A binder at this site has to cover a largely helical surface where leucine, isoleucine and alanine sit among charged side chains, burying the hydrophobic groups while giving the charges polar partners. The target is the N-terminal Ras-GEF domain of human Rap guanine nucleotide exchange factor 2, and the binder is an antibody Fv, numbered sequentially along each chain. Structures and binding changes alike come from a model's assessment of each variant's interface, not from measurement.

Target sequence: KGHIVIKGTSERLTMHLVEEHSVVDPTFIEDFLLTYRTFLSSPMEVGKKLLEWFNDPSLRDKVTRVVLLWVNNHFNDFEGDPAMTRFLEEFENNLEREKMGGHLRLLNIACAAK

Starting design: VH: QVQLVQSGAEVKKPGASVKVSCKASGYTFTSYLIHWVRQAPGQGLEWMGYINPRSGKTNYHQNFKDRVTMTRDTSISTAYMELSRLRSDDTAVYYCARTPDVSIFPDAFDPWGQGTTVTVSS VL: DIVMSQSPSSLSASVGDRVTITCKSSQSLYSEVQEKNLLAWYQQKPGKSPKLLIYWASKLESGVPDRFSGSGSGTDFTLTISSLQPEDFATYYCQQALDDITFGQGTKLEIK

The predicted pose of the binder on its target:
């Protein structure tokens, strides 16, 4: 199901990244990260939304979880892409600004393991 | 066997600098952050910051930002901490420490180096 | 910085006693991202490096005796030694990892 492009808007699918993922759809984030290239033209379309949503305190933790899963499980989306390298730098700055030093270190370890 | 082995004790005068080394073995050096923590005599533990050995990126506690430099040499699996403009209250045991080999919890420390005593006296 | 307050500062106890040491943080240590309380406990003997006992507030590190246990959540945490042994003479520290690392001031445990 998560590997099939549904007839809804790409924005609607992307919005679901920051919604509750109960027992009904526990793998949505991974399925999205595997398949988004079938309906979005670049990883930076996802990156732009994540940076925007990070500014909303109610979404911040969910956004951070998505970025960590992205780096841990799909690091190829970042390799050799200057836009995505800048995205990671900006996201790291955001974590530091919001006093999320533990999550910043976790992100750095995830990148170092690659 | 994962080990962090530190350089020997140092005696310094106020105003000098000290550079402590921390040689890692038994694991992939570039895959784990190296933290530096110090302990003044009879006192508790004070975190100074960390280095990411792969990128060389550092993050320093604000109390040390203007005096500390953390570096590494990946060819010899060694991290360094240099503290400049030393004063007597920098007298402490300085430790390097790595995160344990547990998935994604980077900020518990195991193992620790054996510690390097730095004494600053006039 | 997140302030970590330990109590008591020191205590004396006999072999076989149950000992508890508490740690309070100035803010919640629960990470919704990791779904864990980012709190660790260390033992340090004189002249030695700290030794990790517990991480994630309650998870026992490999090789640590099961008489040690950790509990608590949010801002209030406890280290318990269920039956004190002579080798448990040491100073104990809690540590948070939510932001810049900070440690409690330590609890010195003396055994009679």
């Amino acid at each position: 199901k998560g590997h099939i492009v549904i007839k809804g808007t790409s924005e609607r699918l992307t919005m679901h990244l920051v919604e509750e993922h109960s027992v009904v759809d526990p793998t949505f984030i991974e399925d999205f990260l595997l398949t988004y290239r079938t309906f979005l033209s670049s990883p930076m379309e996802v990156g732009k939304k994540l940076l925007e949503w990070f500014n909303d305190p109610s979404l911040r933790d969910k956004v951070t979880r998505v970025v960590l899963l992205w780096v841990n499980n799909h690091f190829n989306d970042f390799e050799g892409d200057p836009a995505m390298t800048r995205f990671l730098e900006e996201f790291e700055n955001n974590l530091e600004r919001e006093k999320m030093g533990g999550h910043l270190r976790l992100l750095n370890i995830a990148c170092a393991a690659k | 066997q994962v080990q962090l082995v530190q350089s020997g004790a140092e005696v310094k005068k106020p105003g000098a600098s000290v550079k402590v080394s921390c040689k890692a073995s038994g694991y992939t050096f570039t895959s784990y952050l190296i933290h530096w923590v110090r302990q003044a005599p009879g006192q508790g533990l004070e975190w100074m910051g960390y280095i990411n050995p792969r990128s060389g990126k550092t993050n320093y506690h604000q109390n040390f930002k203007d005096r500390v430099t953390m570096t590494r040499d990946t060819s010899i699996s060694t991290a360094y901490m240099e503290l400049s403009r030393l004063r007597s209250d920098d007298t402490a045991v300085y430790y390097c420490a790595r995160t344990p080999d547990v998935s994604i919890f980077p900020d518990a420390f195991d193992p620790w180096g054996q510690g390097t005593t730095v004494t600053v006296s006039s | 910085d997140i302030v970590m307050s330990q109590s008591p500062s020191s205590l004396s106890a006999s072999v076989g006693d149950r000992v508890t040491i508490t740690c309070k943080s100035s803010q919640s240590l629960y990470s919704e991202v990791q779904e864990k309380n980012l709190l660790a406990w260390y033992q340090q003997k004189p002249g030695k490096s700290p030794k990790l006992l517990i991480y994630w507030a309650s998870k026992l590190e490999s090789g640590v005796p099961d008489r040690f246990s950790g509990s608590g959540s949010g801002t209030d945490f406890t280290l318990t030694i269920s039956s004190l042994q002579p080798e448990d003479f040491a100073t104990y520290y809690c540590q948070q990892a939510l932001d810049d690392i900070t440690f409690g001031q330590g609890t010195k445990l003396e055994i009679k």

At the start, target Arg105 forms a salt bridge with heavy-chain Asp107 and hydrogen bonds with the backbone of light-chain Ala97 and Asp99. Heavy-chain Leu33 lies across target Arg105, Asn108 and Ile109. Further salt bridges join heavy-chain Lys57 to target Glu92 and light-chain Glu35 to target Arg65. Each step is compared with the current lead, initially this design.

Step 1, heavy-chain S31M, is predicted to be neutral. The CDR-H1 serine only grazes target Ile109, Ala112 and Ala113, whereas the longer methionine rests against Ala113. Elsewhere heavy-chain Leu33 loses its contact with target Ile109, so gains and losses may cancel. The swap is not kept.

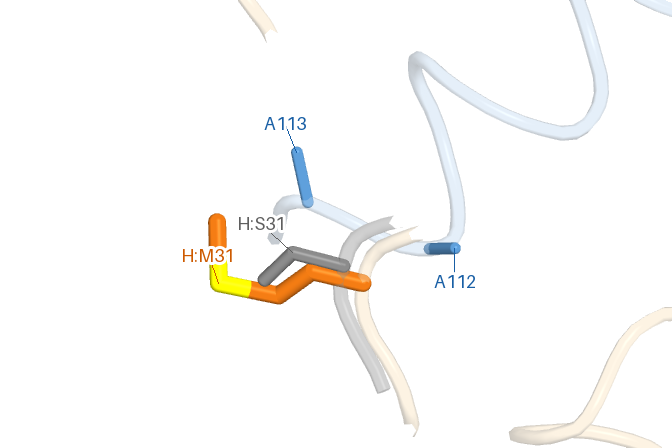
Heavy-chain S31M is shown with the old side chain in gray, the new one in orange, and target Ala112 and Ala113 in blue. Dashes in these pictures mark polar contacts in a single prediction; some don't hold up in repeat predictions, and the text doesn't count them.

Step 2 combines heavy-chain I104S + light-chain L98Y + light-chain I101V, and predicted affinity is about the same. In CDR-L3, Tyr98 keeps the backbone hydrogen bond to target Gly102 and adds packing against target His103, but the shorter Val101 hardly reaches target Arg105. Ser104 in CDR-H3 merely brushes target Leu106. The starting design remains the current lead.

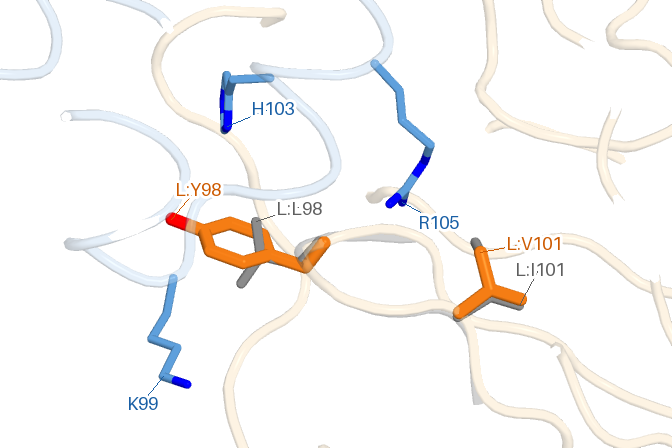
Light-chain L98Y and I101V appear with target Lys99, His103 and Arg105.

Step 3, heavy-chain P106N + light-chain E35R + light-chain A97E, is expected to reduce affinity slightly and is set aside. The swap at position 35 in CDR-L1 replaces the salt bridge to target Arg65 with two neighboring positive charges. Heavy-chain Asn106 gives up the proline's packing against target Leu106, while light-chain Glu97 retains the backbone bond to target Arg105. Repulsion is a plausible cost, though no swap is isolated.

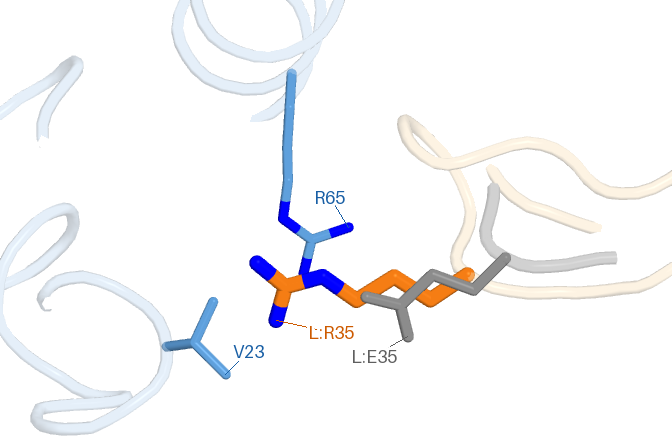
Light-chain E35R is drawn with target Val23 and Arg65.

With heavy-chain S31I + heavy-chain P106Y + light-chain L98Q, step 4 is about as likely to bind as the current lead, by the model. Heavy-chain Ile31 settles against target Ala112 and Ala113, but Tyr106 in CDR-H3 finds no lasting contact. Light-chain Gln98 preserves the bond to target Gly102, which uses only backbone atoms. None of these swaps is retained.

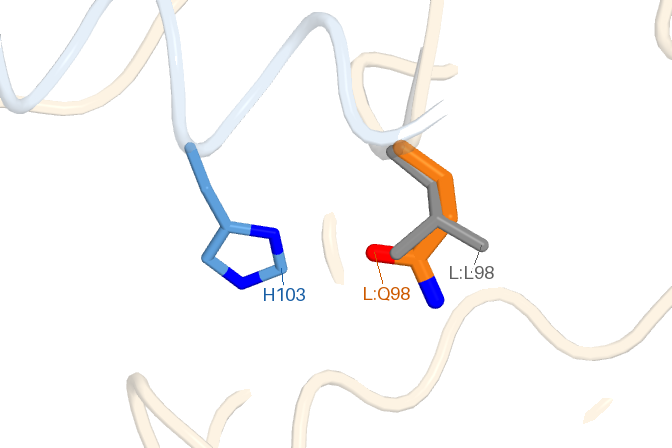
Light-chain L98Q is shown beside target His103.

In step 5, light-chain E32Y leaves predicted affinity essentially unchanged. The CDR-L1 glutamate sits close to the like-charged target Asp61, and tyrosine removes that pairing while lying against target Asp61 and Lys62. Any benefit may be offset by the loss of the hydrogen bond between heavy-chain Asn52 and target Asn108. The glutamate stays.

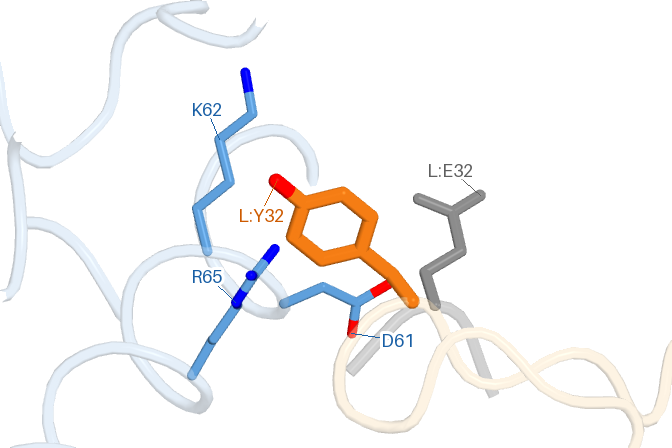
Light-chain E32Y appears with target Asp61, Lys62 and Arg65.

Step 6, heavy-chain P106I, is expected to enhance affinity and gives a new current lead. The CDR-H3 proline touches target Leu106, yet the isoleucine has no persistent target contact. New packing appears elsewhere: heavy-chain His35, Tyr50 and Val102 meet target Arg105, Asn108 and Ala113, respectively, while light-chain hydrogen bonds to target Gly102 and His103 are lost. The effect is probably indirect, through loop shape. Removing proline may not be enough, since the combinations with asparagine or tyrosine here show no gain.

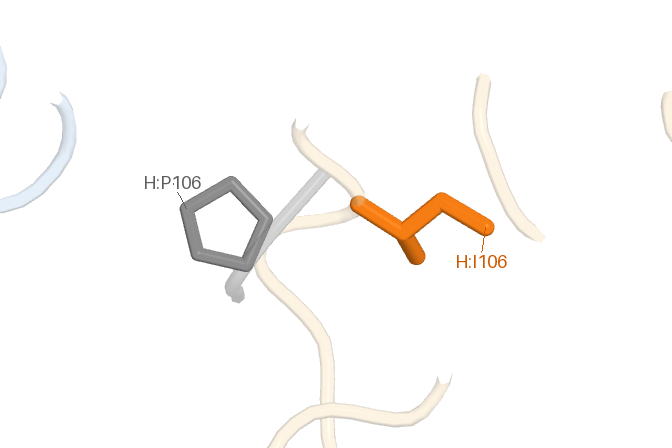
Heavy-chain P106I is shown with the old binder laid onto the new pose.

Heavy-chain S31D, in step 7, is predicted to be neutral. Like serine, aspartate only skims target Ala112 and Ala113, and it finds no charged partner. Target Arg105 exchanges its contact with heavy-chain His35 for one with heavy-chain Leu33. The current lead is unchanged.

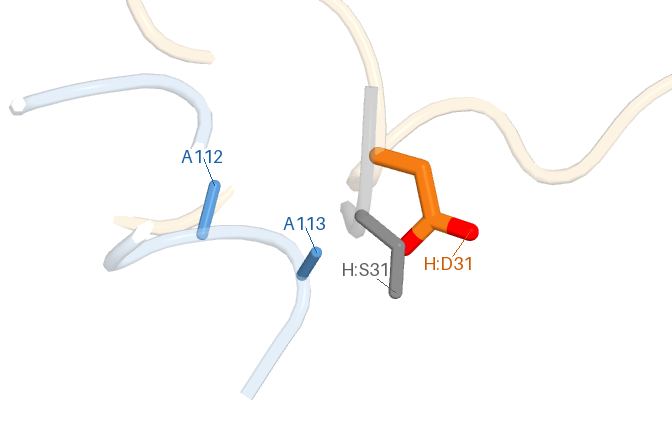
Heavy-chain S31D is drawn beside target Ala112 and Ala113.

Step 8, heavy-chain S31D + heavy-chain P100K + light-chain E32K, is probably less likely to bind, by the model, and is not adopted. Heavy-chain Asp31 now rests on target Ala113, and Lys100 in CDR-H3 makes no regular target contact. Light-chain Lys32 lies against target Asp61, relieving the like-charge pairing. These changes look harmless and do not explain the result, although heavy-chain His35 and Tyr50 lose their packing against target Arg105 and Asn108.

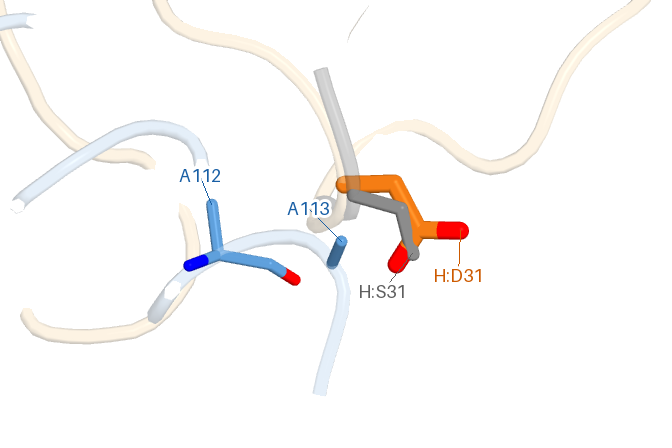
Target Ala112 and Ala113 accompany heavy-chain S31D in this view.

Step 9 makes the single swap heavy-chain D107S, and predicted affinity is lower. The CDR-H3 aspartate both lies against target Arg105 and pairs with its charge. Serine does neither, and only grazes target Leu106. Heavy-chain Tyr50 and Asn52 also lose contacts with target Asn108. An arginine enclosed by an interface is costly to leave without a countercharge, which is the likely reason. The aspartate is kept.

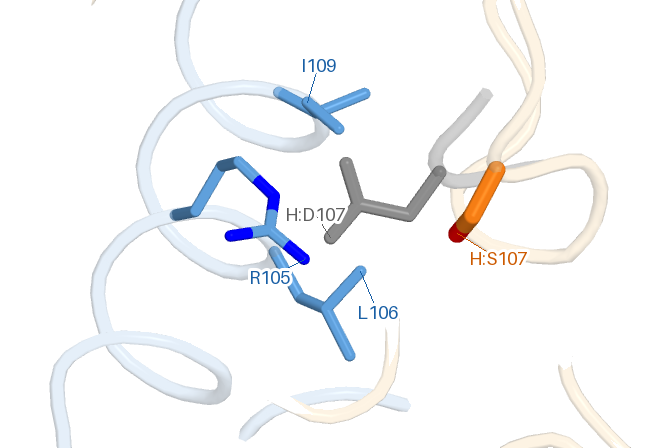
Heavy-chain D107S is shown with target Arg105, Leu106 and Ile109.

In step 10, heavy-chain S103G is predicted to be deleterious and is dropped. The glycine gains a backbone hydrogen bond to target Asn72, which the serine scarcely reaches. However, its CDR-H3 neighbors Val102 and Phe105 come away from target Ile109 and Ala110. Glycine may loosen the loop, at a greater cost than the new bond repays.

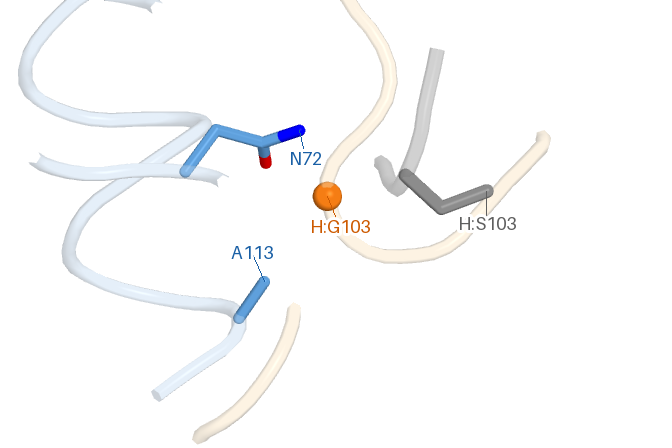
Heavy-chain S103G appears with target Asn72 and Ala113.

Light-chain D100Y makes the step 11 design far less likely to bind, by the model. The CDR-L3 aspartate has only marginal contact with target Gly101 and Arg105, but with tyrosine the complex cannot be modelled reliably, so there are no new contacts to compare. The aspartate may support the loop or the local charge balance, or the ring may not fit. The swap is discarded.

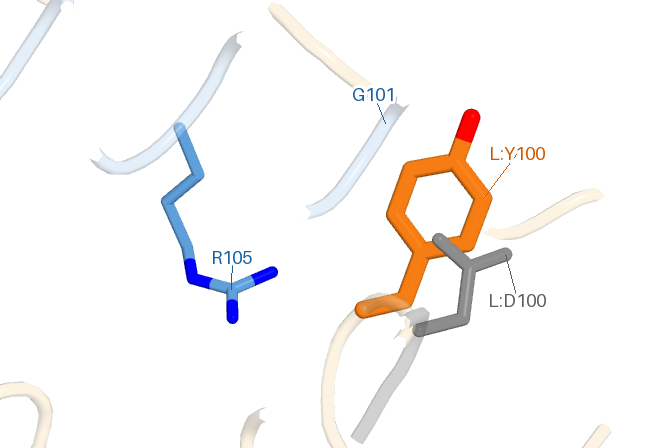
Light-chain D100Y is drawn with target Gly101 and Arg105.

Step 12, heavy-chain L33P + heavy-chain D107S + light-chain I101V, is expected to reduce affinity greatly and is rejected. No dependable binding arrangement emerges. In the current lead, the leucine covers target Asn108 and Ile109, while the aspartate and isoleucine both engage target Arg105. D107S is already unfavorable alone, and proline could distort CDR-H1, but their shares of this loss are unknown.

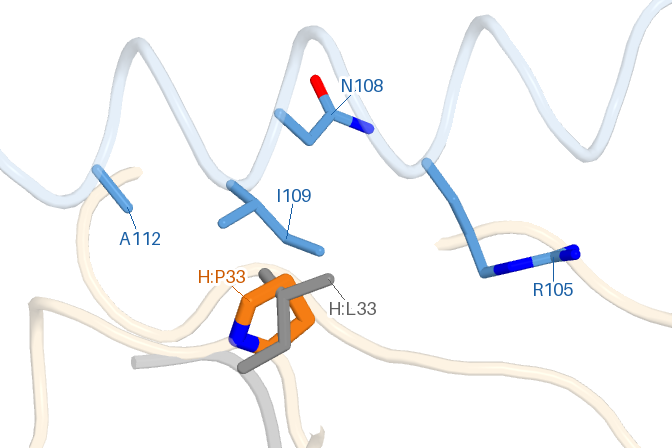
Heavy-chain L33P is shown with target Arg105, Asn108, Ile109 and Ala112.

For step 13, heavy-chain S31K + L33V + K57R, predicted affinity is lower. Arg57 in CDR-H2 keeps the salt bridge to target Glu92 and adds one to Glu96, while heavy-chain Lys31 remains peripheral. The shorter heavy-chain Val33 still meets target Ile109 but no longer Asn108. Lost packing may outweigh the added charge pair, though the swaps are not separated. The current lead stands.

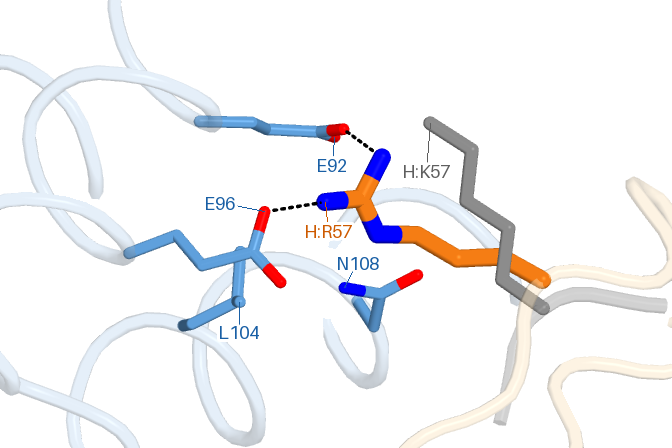
Heavy-chain K57R appears with target Glu92, Glu96, Leu104 and Asn108.

Step 14, heavy-chain S31D + light-chain K36R + light-chain L38A, is predicted to be beneficial, and all three swaps enter the current lead. Heavy-chain Asp31 still only brushes target Ala112 and Ala113, and neither CDR-L1 position holds a target contact before or after. Nearby, light-chain Val33 trades target Arg65 for Leu106, suggesting that the loop settles differently. Because S31D alone is neutral, the light-chain swaps probably contribute, but their individual roles are unresolved.

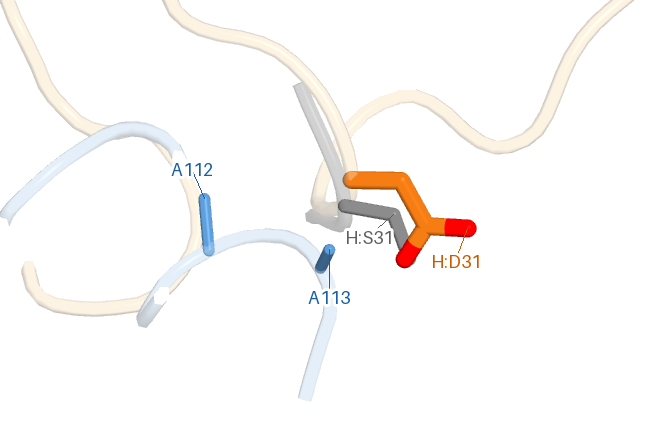
Heavy-chain S31D is shown next to target Ala112 and Ala113.

Heavy-chain P100K, in step 15, gives higher predicted affinity and is carried forward. Neither proline nor lysine stays in contact with the target. Further along CDR-H3, however, Ile104 gains a backbone hydrogen bond to target Asn72 and packing against target Leu106, and light-chain Glu32 moves away from target Asp61. A change in loop shape is the likely cause. The same swap is part of the probably unfavorable step 8, so its effect may depend on the light-chain background or be masked there by E32K.

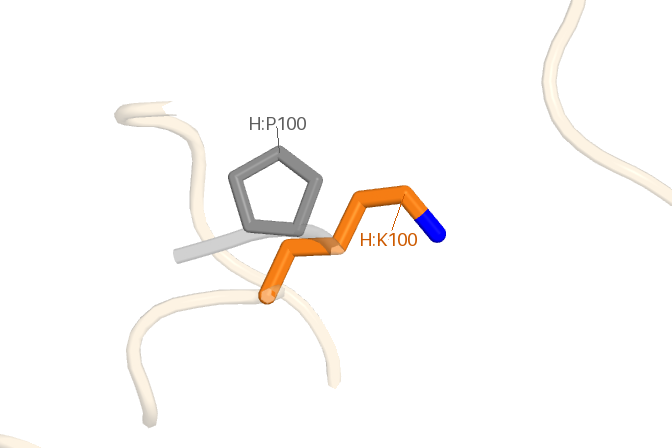
Heavy-chain P100K is shown in close-up.

Step 16, heavy-chain L33F + heavy-chain V102I + light-chain E32K, is predicted to be strongly deleterious and is not kept. Heavy-chain Phe33 reaches target Arg105 as well as Asn108 and Ile109, heavy-chain Ile102 contacts target Ile109 instead of Ala113, and light-chain Lys32 meets target Asp61. The binder shifts on the target, separating heavy-chain His35 from target Arg105 and heavy-chain Tyr50 from target Asn108. The extra bulk may disturb the central fit, though no single swap can be blamed.

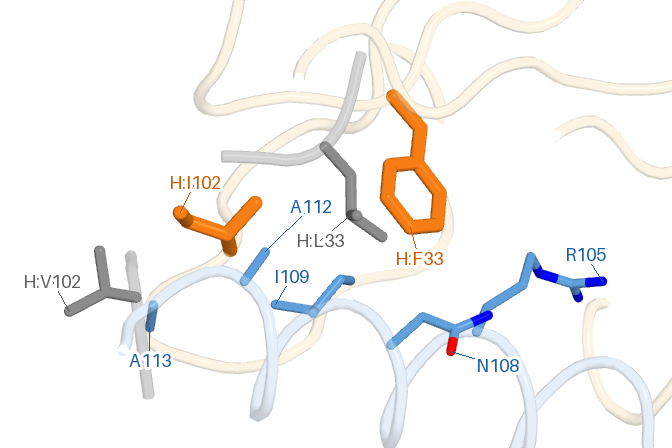
Heavy-chain L33F and V102I appear with target Arg105, Asn108, Ile109, Ala112 and Ala113.

The best design overall comes from step 15 and carries heavy-chain S31D + P100K + P106I and light-chain K36R + L38A. Its interface is modelled with confidence, and its predicted affinity is far higher than that of the starting design.

Final design: VH: QVQLVQSGAEVKKPGASVKVSCKASGYTFTDYLIHWVRQAPGQGLEWMGYINPRSGKTNYHQNFKDRVTMTRDTSISTAYMELSRLRSDDTAVYYCARTKDVSIFIDAFDPWGQGTTVTVSS VL: DIVMSQSPSSLSASVGDRVTITCKSSQSLYSEVQERNALAWYQQKPGKSPKLLIYWASKLESGVPDRFSGSGSGTDFTLTISSLQPEDFATYYCQQALDDITFGQGTKLEIK

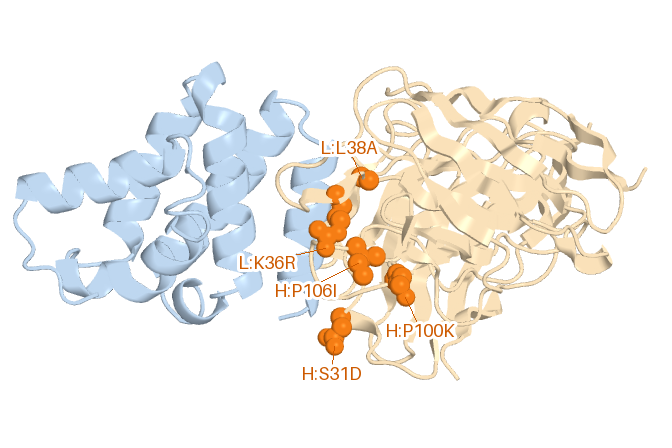
The whole final complex is shown with the target in pale blue, the binder in pale orange, and the side chains that differ from the start as orange spheres.

The predictions favor a binder built around target Arg105, with an acid at heavy-chain 107, packing from heavy-chain His35 and Tyr50 and light-chain Ile101, and hydrogen bonds from the CDR-L3 backbone. Target Asn108 and Ile109 suit a leucine at heavy-chain 33, with heavy-chain Tyr50 and Asn52 as polar partners for the asparagine. Hydrophobic heavy-chain Val102, Ile104 and Phe105 and light-chain Val33 cover the target's leucines and alanines, while a base at heavy-chain 57 and an acid at light-chain 35 match target Glu92 and Arg65.

The predicted gains come from side chains with little or no target contact, which appear to adjust CDR-H3 and CDR-L1; single swaps at heavy-chain 31 and light-chain 32 make little difference. The predictions argue against removing the acid at heavy-chain 107, placing glycine at heavy-chain 103 or placing tyrosine at light-chain 100. On the weaker evidence of combined swaps, they also discourage replacing heavy-chain Leu33 or putting a positive charge at light-chain 32 or 35.